# Tuning an antibody against a polar, loop-rich site

Charged and amide side chains on loops are awkward to bind: water already satisfies them, so a binder must replace the hydrogen bonds it displaces. That was the problem posed by this site on an AraC-type arabinose-binding/dimerisation domain-containing protein from Flavobacteriales. All structures and binding outcomes here were computed, and none was measured.

Target: MKAFRIQNDKNGNSYFEEGTLPEYFDFHSERFIIQTKIEEYQKHQHQAPRYQYVITLKGKLKFTTSDDKHFIIEPGILLIAKDTAGEGHSWEIIDGNEWHRIYIVPNQNAPDGFIPDN

Starting antibody Fv: VH: QVQLVQSGAEVKKPGSSVKVSCKASGGDFRRSDFSWVRQAPGQGLEWMGGIKVKHGVKNYAQKFQGRVTITADESTSTAYMELSSLRSEDTAVYYCARKFWGGPEYGGGNDNNVIIWGQGTTVTVSS VL: QSALTQPASVSASPGQSITISCTGTSSDIGFYDPYSWYQQHPGKAPKLLIFDFYNLASGVSHRFSGSKSGNTASLTISGLQAEDEADYYCSSSAFFPGAVFGTGTKVTVL

The predicted pose of the binder on its target:
């Protein structure tokens, strides 16, 4: 499944990689969080609050990392957010005005299963 | 050394305003989130609002919306909180707190939880 | 506005260990953000002890440790000392766009 992963570099800047999560990838999570509320502060640079997966159910968004590069999130594309330090990232809804998403919080030391395309 | 130094104690009449300053030293002031937290006598900590310095983005607790204004001045490395329409229930110690990240000296390994507090500013509202 | 629930007070003798719980009651804020722990001595500003549930702040004694289980975070103080007598607050570590503080726990060293 197509995915993007946001991380911090050694200087604390957020950057992303394009890649995939493999079929049958199995990990443990204690909880998930349903959200439809639009958080206006997140349209400006902010850190991921924690290591999390983001599943978009509705919406199309442009995510911009602190290195000024961007990617598109829409249903069928997974996001792994790990930039818990530094300037962080921002997003903008580019189609409609809604973003329906599920956050999945993996166990702290769980490998993320991400396979970069490079 | 990273420090926050707040303005001195104030005594105010009901209906007036107070503006508390919070001067930061150390680290990059733009790489900071400031919060204002108050503590009434014998009570717990209460978050009032905050600002992301770099973008000037502000958020206020609903209880204080319309009465609180939070600003930051990069040229003086100072954050401000102004509370208007003061009442006796606003008698409290007002703290600024700074969450920041810096260059290699302050967390070249992604430290996003360096949080320091000012000494507090006592505001007394008396009729 | 919801507060995180803490016990009002805990007492123990020097050298003992204590644990302070912090429980969220809502999914809106504070519960899903990483928890922090603060120590506050009378007349002093709060001091950060623990962030992101487990991580010791710089310069803080390893006698302090954090843990979590479900919607409950815990602070453990091992080898209790007289200077540990203080108020302790948990909070969401979101800090911006907002924080929810716990109700506070007074620790008395007998």
């Amino acid at each position: 499944m197509k995915a993007f992963r946001i991380q911090n570099d050694k200087n604390g800047n957020s950057y992303f990689e394009e890649g995939t999560l493999p079929e049958y990838f199995d990990f443990h999570s204690e909880r998930f969080i349903i959200q439809t509320k639009i958080e206006e502060y997140q349209k400006h640079q902010h850190q991921a609050p924690r290591y999390q997966y983001v599943i978009t159910l509705k919406g199309k968004l442009k995510f911009t990392t602190s290195d000024d590069k961007h990617f598109i999130i829409e249903p069928g594309i997974l996001l792994i957010a790990k930039d818990t330090a530094g300037e962080g990232h921002s997003w903008e809804i580019i189609d409609g005005n809604e973003w329906h998403r599920i956050y999945i919080v993996p166990n702290q030391n769980a490998p993320d299963g991400f396979i970069p395309d490079n | 050394q990273v420090q926050l130094v707040q303005s001195g104690a104030e005594v105010k009449k009901p209906g007036s305003s107070v503006k508390v300053s919070c001067k930061a030293s150390g680290g990059d002031f733009r790489r900071s989130d400031f919060s204002w937290v108050r503590q009434a006598p014998g009570q717990g900590l209460e978050w009032m609002g905050g600002i992301k310095v770099k973008h000037g983005v502000k958020n206020y607790a609903q209880k204080f919306q319309g009465r609180v204004t939070i600003t930051a001045d990069e040229s003086t490395s100072t954050a401000y909180m102004e509370l208007s329409s003061l009442r006796s229930e606003d008698t409290a110690v007002y703290y600024c707190a700074r969450k920041f990240w810096g260059g290699p000296e302050y967390g070249g390994g992604n430290d996003n939880n360096v949080i320091i507090w000012g000494q507090g500013t006592t505001v007394t509202v008396s009729s | 506005q919801s507060a995180l629930t803490q016990p009002a007070s805990v007492s123990a003798s020097p050298g003992q260990s204590i644990t302070i719980s912090c429980t969220g009651t809502s999914s809106d804020i504070g519960f899903y953000d990483p928890y922090s722990w603060y120590q506050q001595h009378p007349g002093k500003a709060p001091k950060l002890l623990i962030f992101d549930f487990y991580n010791l702040a710089s310069g803080v004694s390893h006698r302090f440790s954090g843990s979590k289980s479900g919607n409950t975070a815990s602070l453990t103080i091992s080898g209790l000392q007289a200077e540990d007598e203080a108020d302790y607050y948990c909070s969401s570590s979101a800090f911006f766009p907002g924080a929810v503080f716990g109700t506070g726990t007074k620790v008395t060293v007998l």

Numbering is sequential along each chain. Each variant was compared with the template, the best design so far.

## Variant 1

Heavy-chain Gly108→Glu + light-chain Pro34→Asp replaced a CDR-H3 glycine that grazed target Lys10 and a CDR-L1 proline resting on target Pro49. The pair was predicted to be harmless but was not kept. Neither acid found a steady partner, and light-chain Tyr54 left target Gln108, so those lost contacts may have been worth little.

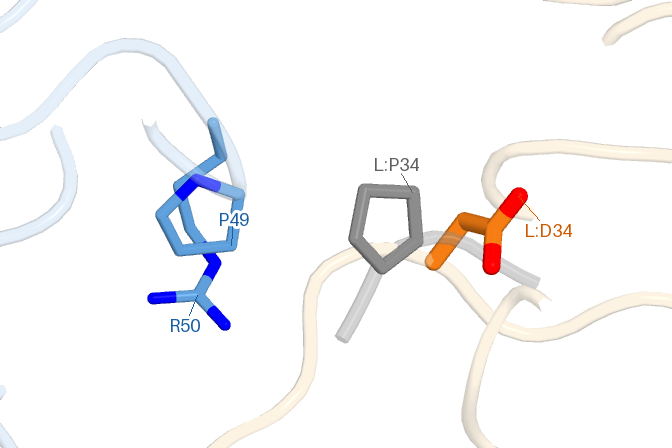
Light-chain Pro34→Asp near target Pro49 and Arg50, with the old side chain gray, the new one orange and target residues blue. Throughout, dashed lines are the polar contacts of just the one model drawn; the text goes by what most predictions agree on, which may be fewer bonds.

## Variant 2

Heavy-chain Val57→Ile enlarged a CDR-H2 residue lying against target Tyr41 and His44. The prediction was neutral, and valine stayed. Isoleucine touched only His44, so the extra carbon apparently bought nothing.

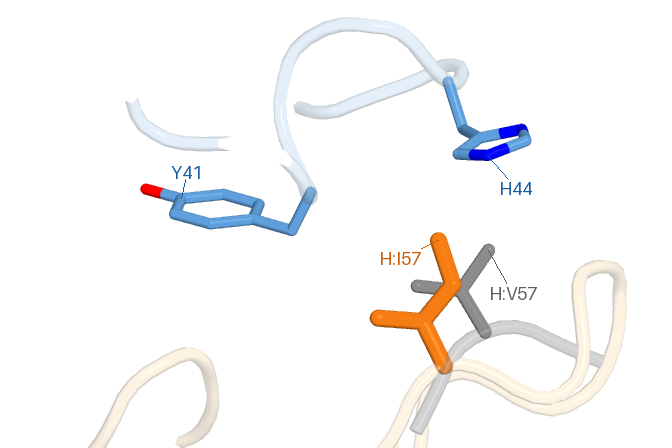
Heavy-chain Val57→Ile beside target Tyr41 and His44.

## Variant 3

Heavy-chain Asn110→Leu changed a CDR-H3 residue that brushed target Asn8 and Ala85. It was predicted to be helpful and became the template.

Leucine settled against target Asn11 and the pose shifted. Heavy-chain Lys52 reached target His46, while heavy-chain Trp101 and Asn113 gained hydrogen bonds to target Glu87 and the Thr84 backbone, respectively. The benefit may have come from this reseating more than from leucine's own contact.

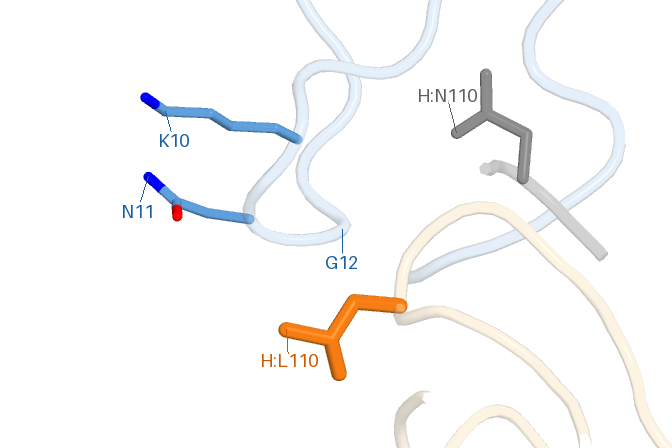
Heavy-chain Asn110→Leu near target Lys10, Asn11 and Gly12, with the old binder laid onto the new pose.

## Variant 4

Heavy-chain Trp101→Lys + Leu110→Ser removed that leucine and a tryptophan that covered target Gln47, Gly86 and Glu87 and hydrogen-bonded to the last. Predicted to be very harmful, the pair left no reliable placement for the antibody. Losing the broad indole ring is a plausible cause, though neither mutation was tested alone.

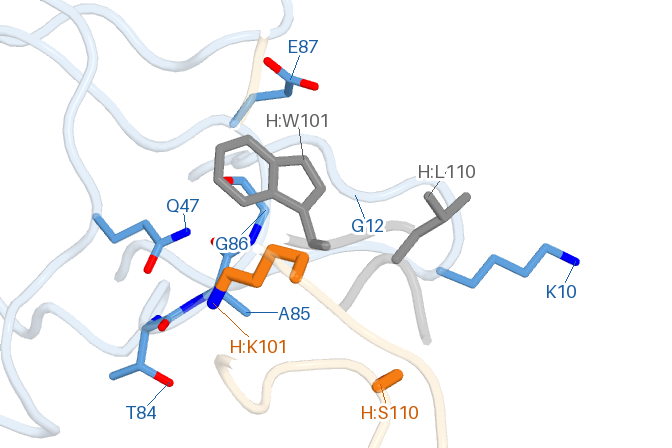
Heavy-chain Trp101→Lys + Leu110→Ser laid onto the earlier pose, near target Lys10, Gln47, Gly86 and Glu87.

## Variant 5

Light-chain Phe53→Val shrank a CDR-L2 residue that only skimmed target Arg31. The change was predicted to be harmful. Valine made no lasting contact, the pose moved, and the heavy-chain Lys52 and Asn113 contacts gained in variant 3 vanished. The ring may have supported the binding loops indirectly.

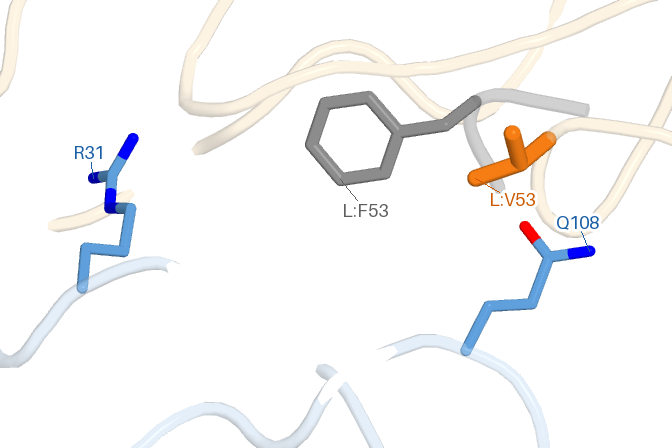
Light-chain Phe53→Val near target Arg31 and Gln108.

## Variant 6

Here heavy-chain Asp111→Lys joined light-chain Asp33→Leu + Tyr54→Gln + Phe96→Val. Asp111 had grazed target Asn8, Asp9 and Ala85, and Asp33 had grazed target Pro49 and Arg50. The two rings had rested on target Gln108 and Tyr41, respectively.

The set was predicted to be severely harmful, and no dependable complex emerged. Removing two acids near basic target residues could have contributed, as could losing the rings.

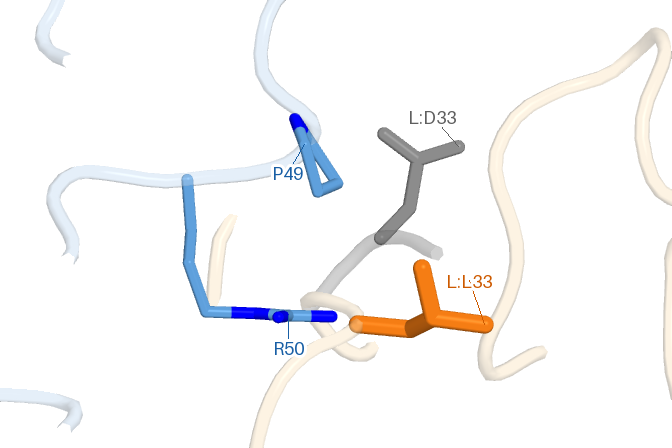
Light-chain Asp33→Leu laid onto the earlier pose, near target Pro49 and Arg50.

## Variant 7

Heavy-chain Val57→Ala came with light-chain Gly30→Arg + Asp33→Asn + Tyr54→Phe. Val57 had leaned on target Tyr41 and His44, and Tyr54 on target Gln108. Gly30 had brushed target Arg31 and Ile33, and Asp33 target Pro49 and Arg50.

This combination was predicted to be harmful. Of the new residues, only Asn33 held a contact, a hydrogen bond to target Arg50. The shifted pose gained light-chain contacts with target Arg31 but lost heavy-chain ones with His44, His46 and Thr84, apparently a poor trade.

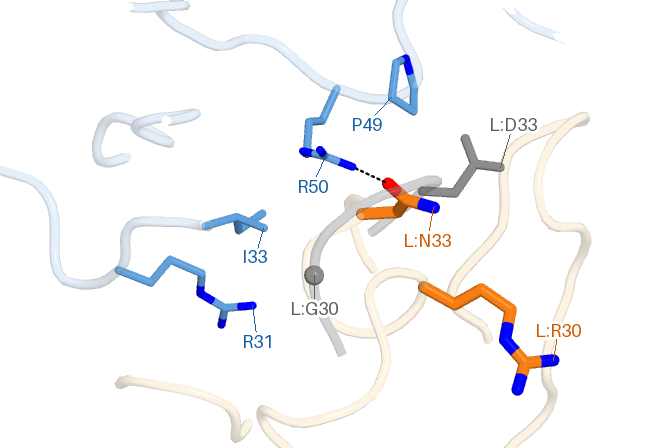
Light-chain Asp33→Asn + Gly30→Arg near target Arg31, Ile33, Pro49 and Arg50.

## Variant 8

Heavy-chain Leu110→Gly + light-chain Phe31→Leu altered residues that lay against target Asn11 and Gln35, respectively. The pair was predicted to be helpful and was carried forward.

Gly110 formed a backbone-to-backbone hydrogen bond with target Lys10, while Leu31 only skimmed target Glu39, Tyr41 and Arg50. Heavy-chain Arg31 gained a hydrogen bond to the target Asn11 backbone, and heavy-chain Lys52 moved from target His46 to Gln45. Glycine may have let the loops approach more closely, though its share was not isolated.

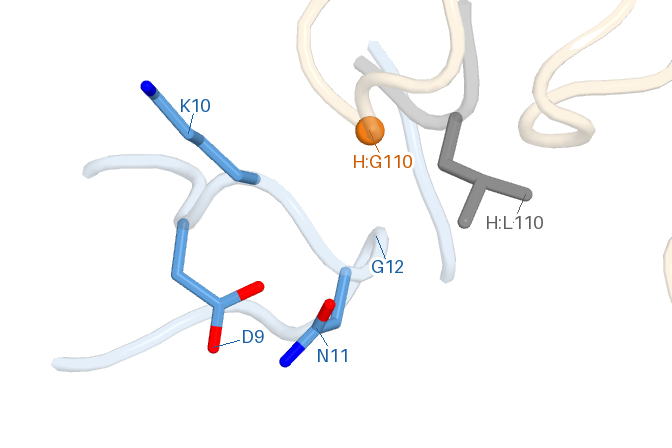
Heavy-chain Leu110→Gly beside target Asp9, Lys10, Asn11 and Gly12.

## Variant 9

Heavy-chain Lys99→Arg + Gly109→Asp + Asn112→Gln accompanied light-chain Phe96→Met in CDR-L3. Lys99 had hydrogen-bonded to target Gln47, Gly109 and Asn112 had grazed target Lys10 and Ala85, and Phe96 had rested on target Tyr41.

Together they were predicted to be helpful, making this the template. Asp109 formed a salt bridge with target Lys10, and heavy-chain Asp111 settled onto target Asn8. The other three new residues made only glancing contact. A closer fit to the Lys10 loop is a reasonable explanation, but no single mutation can claim the gain.

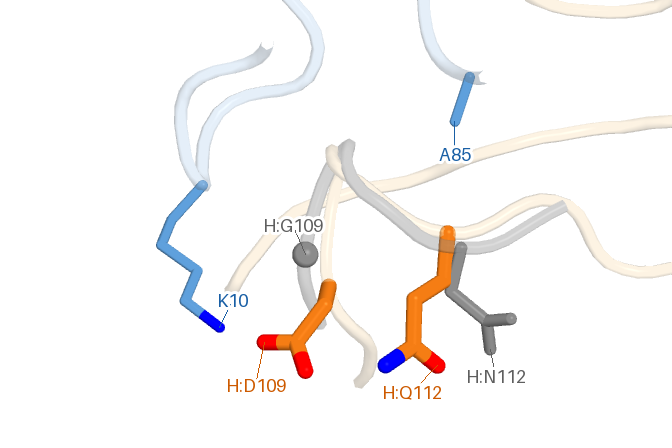
Heavy-chain Gly109→Asp + Asn112→Gln near target Lys10 and Ala85.

## Variant 10

Heavy-chain Arg31→Lys changed a CDR-H1 residue that salt-bridged target Glu87 and hydrogen-bonded to the target Asn11 backbone. Although it preserved charge, the swap was predicted to be harmful. Lysine merely brushed both partners, probably because one amino group cannot span them as arginine's branched guanidinium can.

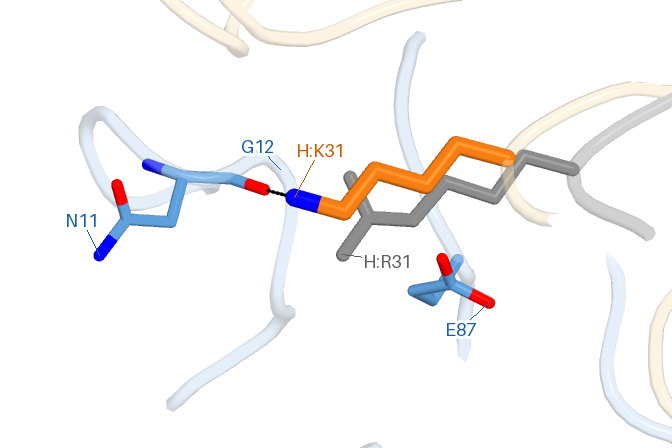
Heavy-chain Arg31→Lys near target Asn11, Gly12 and Glu87.

## Variant 11

Heavy-chain Asn113→Leu was paired with light-chain Pro97→Leu. The asparagine had hydrogen-bonded to target Gln47 and the Thr84 backbone while touching Ala85, and the proline had sat on target Tyr41. The predicted harm was large, with no trustworthy binding mode left. Leucine cannot make the amide's hydrogen bonds, but losing proline's rigidity may also have mattered.

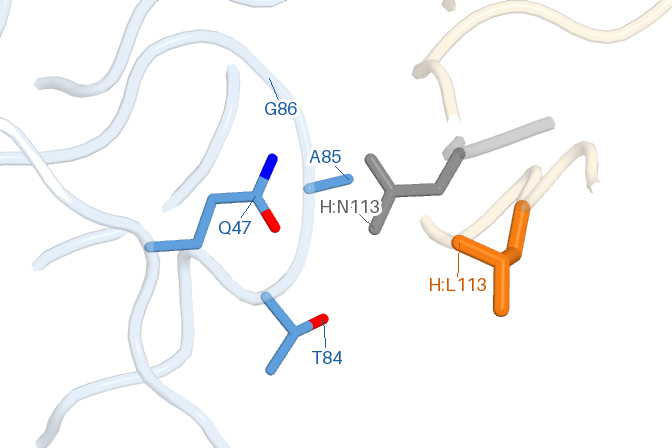
Heavy-chain Asn113→Leu near target Gln47, Thr84, Ala85 and Gly86.

## Variant 12

Heavy-chain Arg99→Tyr + Pro104→Ile replaced light touches on target Gln47 and on Lys10 and Asn11, respectively. This was predicted to be very harmful, and the antibody could not be placed with confidence. Such faint contacts do not explain the result, so one or both residues may have shaped CDR-H3.

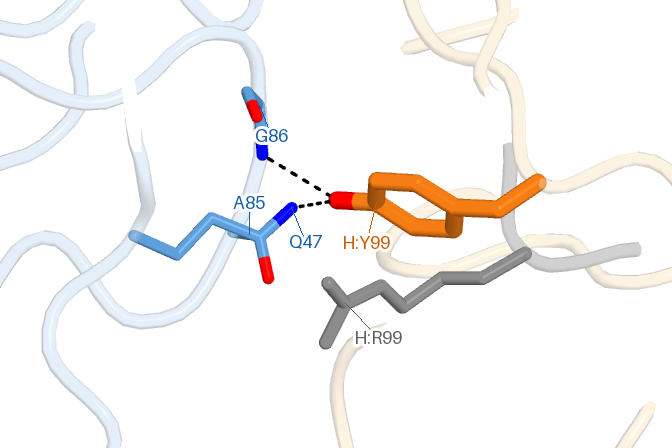
Heavy-chain Arg99→Tyr near target Gln47, Ala85 and Gly86.

## Variant 13

Heavy-chain Asp111→Asn neutralised a residue that lay against target Asn8 and Lys10 and salt-bridged the lysine. It was predicted to be harmless, leaving the template unchanged. Asparagine hydrogen-bonded to Asn8, perhaps offsetting the loss of both its own position's salt bridge and that of heavy-chain Asp109.

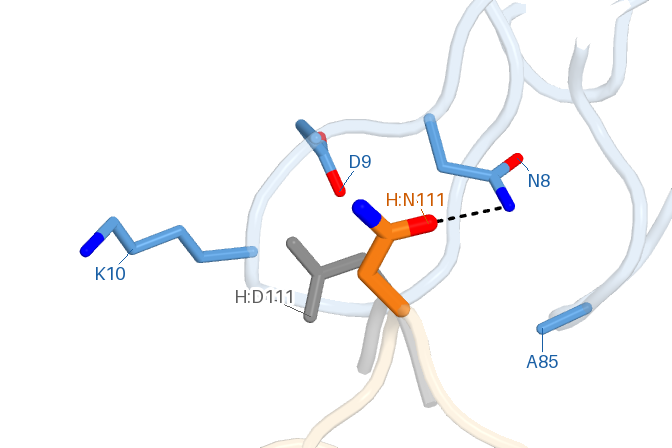
Heavy-chain Asp111→Asn near target Asn8, Asp9, Lys10 and Ala85.

## Variant 14

Heavy-chain Arg99→Ser + Asp109→Ser + Asn113→Ile came with light-chain Tyr54→Ile. Arg99 had grazed target Gln47, Asp109 had paired with target Lys10, Asn113 had hydrogen-bonded to target Gln47 and Thr84, and Tyr54 had touched target Gln108.

The set was predicted to be severely harmful, yielding no credible complex. Like variant 11, it made position 113 hydrophobic, but like variant 12 it also removed Arg99, so the cause remained ambiguous.

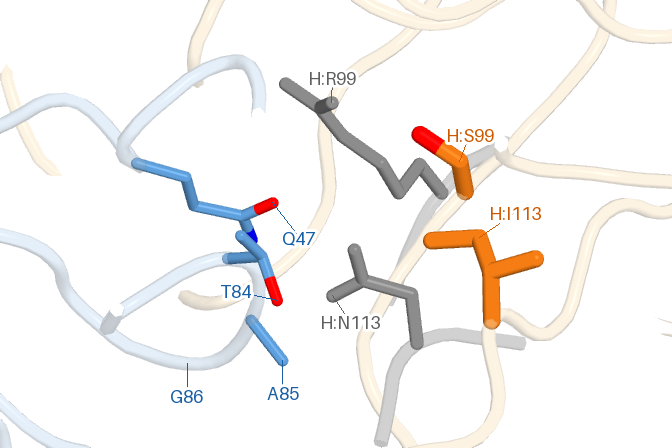
Heavy-chain Asn113→Ile + Arg99→Ser laid onto the earlier pose, near target Gln47, Thr84, Ala85 and Gly86.

## Variant 15

Heavy-chain Val57→Glu + Arg99→Leu + Pro104→Tyr + Asp111→Tyr altered residues that touched, in order, target His44, Gln47, Lys10 and Asn11, and Asn8 and Lys10. The outcome was predicted to be very harmful.

Glu57 kept the His44 contact and Tyr111 lay on target Asp9 and Lys10, but Leu99 found no partner and Tyr104 only brushed Lys10. The pose shifted, and heavy-chain Asp109 and Gly110 lost their bonds to Lys10. The bulky rings may have pushed the loops apart.

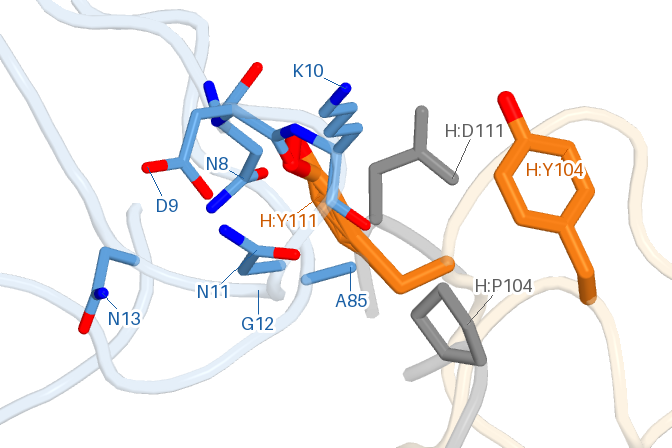
Heavy-chain Asp111→Tyr + Pro104→Tyr near target Asn8, Asp9, Lys10 and Asn11.

## Variant 16

Heavy-chain Asp111→Gln again replaced the acid touching target Asn8 and Lys10. The mutation was predicted to be neutral and was not adopted. Glutamine hydrogen-bonded to the Asn8 backbone and lay along target residues 8 to 10, and the light-chain Gly30 backbone bonded to target Arg50. Both Lys10 salt bridges disappeared again, suggesting that they were replaceable.

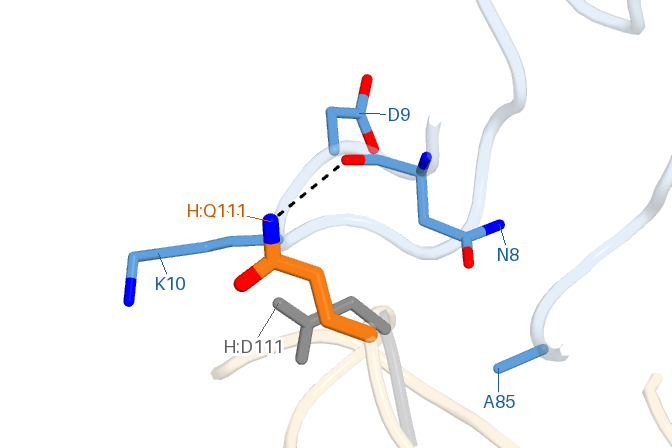
Heavy-chain Asp111→Gln near target Asn8, Asp9, Lys10 and Ala85.

## Variant 17

Light-chain Tyr32→Glu + Asp33→Ala changed a tyrosine that covered target Ile33 and bonded through its backbone to target Arg31, and an aspartate salt-bridged to target Arg50. The pair was predicted to be harmful.

Glu32 only skimmed Ile33 and Arg50, Ala33 made no steady contact, and contacts with target Asn8, Lys10 and Gln108 were lost elsewhere. Moving the charge by one position apparently could not replace the ring and salt bridge together.

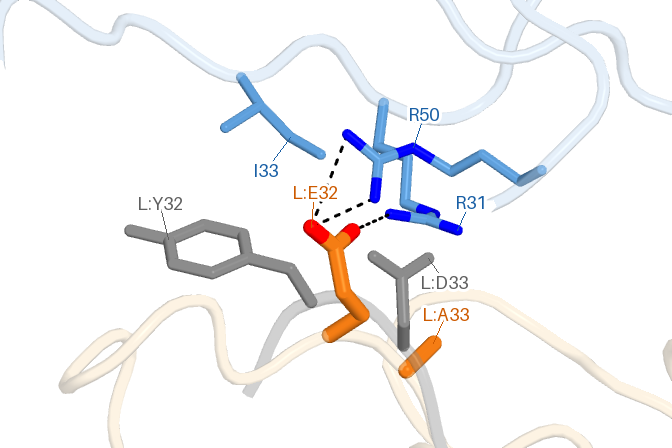
Light-chain Tyr32→Glu + Asp33→Ala near target Arg31, Ile33 and Arg50.

## The best design

Variant 9 was best overall, predicted to be far better than the start, with moderate confidence in its interface. It carried heavy-chain Lys99→Arg + Gly109→Asp + Asn110→Gly + Asn112→Gln and light-chain Phe31→Leu + Phe96→Met.

Final sequence: VH: QVQLVQSGAEVKKPGSSVKVSCKASGGDFRRSDFSWVRQAPGQGLEWMGGIKVKHGVKNYAQKFQGRVTITADESTSTAYMELSSLRSEDTAVYYCARRFWGGPEYGGDGDQNVIIWGQGTTVTVSS VL: QSALTQPASVSASPGQSITISCTGTSSDIGLYDPYSWYQQHPGKAPKLLIFDFYNLASGVSHRFSGSKSGNTASLTISGLQAEDEADYYCSSSAFMPGAVFGTGTKVTVL

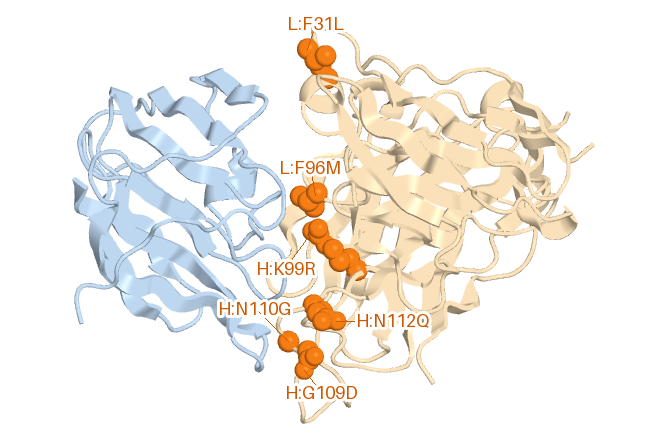
The final complex, with the target pale blue, the binder pale orange and side chains that differ from the start as orange spheres.

## What this target wants

The predictions favored precisely placed polar groups backed by a few rings. Around target Glu87, that meant heavy-chain Arg31, Lys54 and Trp101, and lysine was a poorer choice at 31. Along the target Lys10 loop, they favored heavy-chain Asp109, Gly110 and an acid or amide at 111. Heavy-chain Asn113 supplied hydrogen bonds to target Gln47 and Thr84.

On the light chain, they favored keeping the Phe53 ring, Tyr32 against target Ile33 and Asp33 opposite target Arg50.

They disfavored variants that made heavy-chain 113 hydrophobic, put lysine or tyrosine at 111, or replaced Trp101, Arg99 or Pro104, although those warnings all came from combined mutations. Light-chain Phe53 showed that even a residue with little target contact could be costly to replace.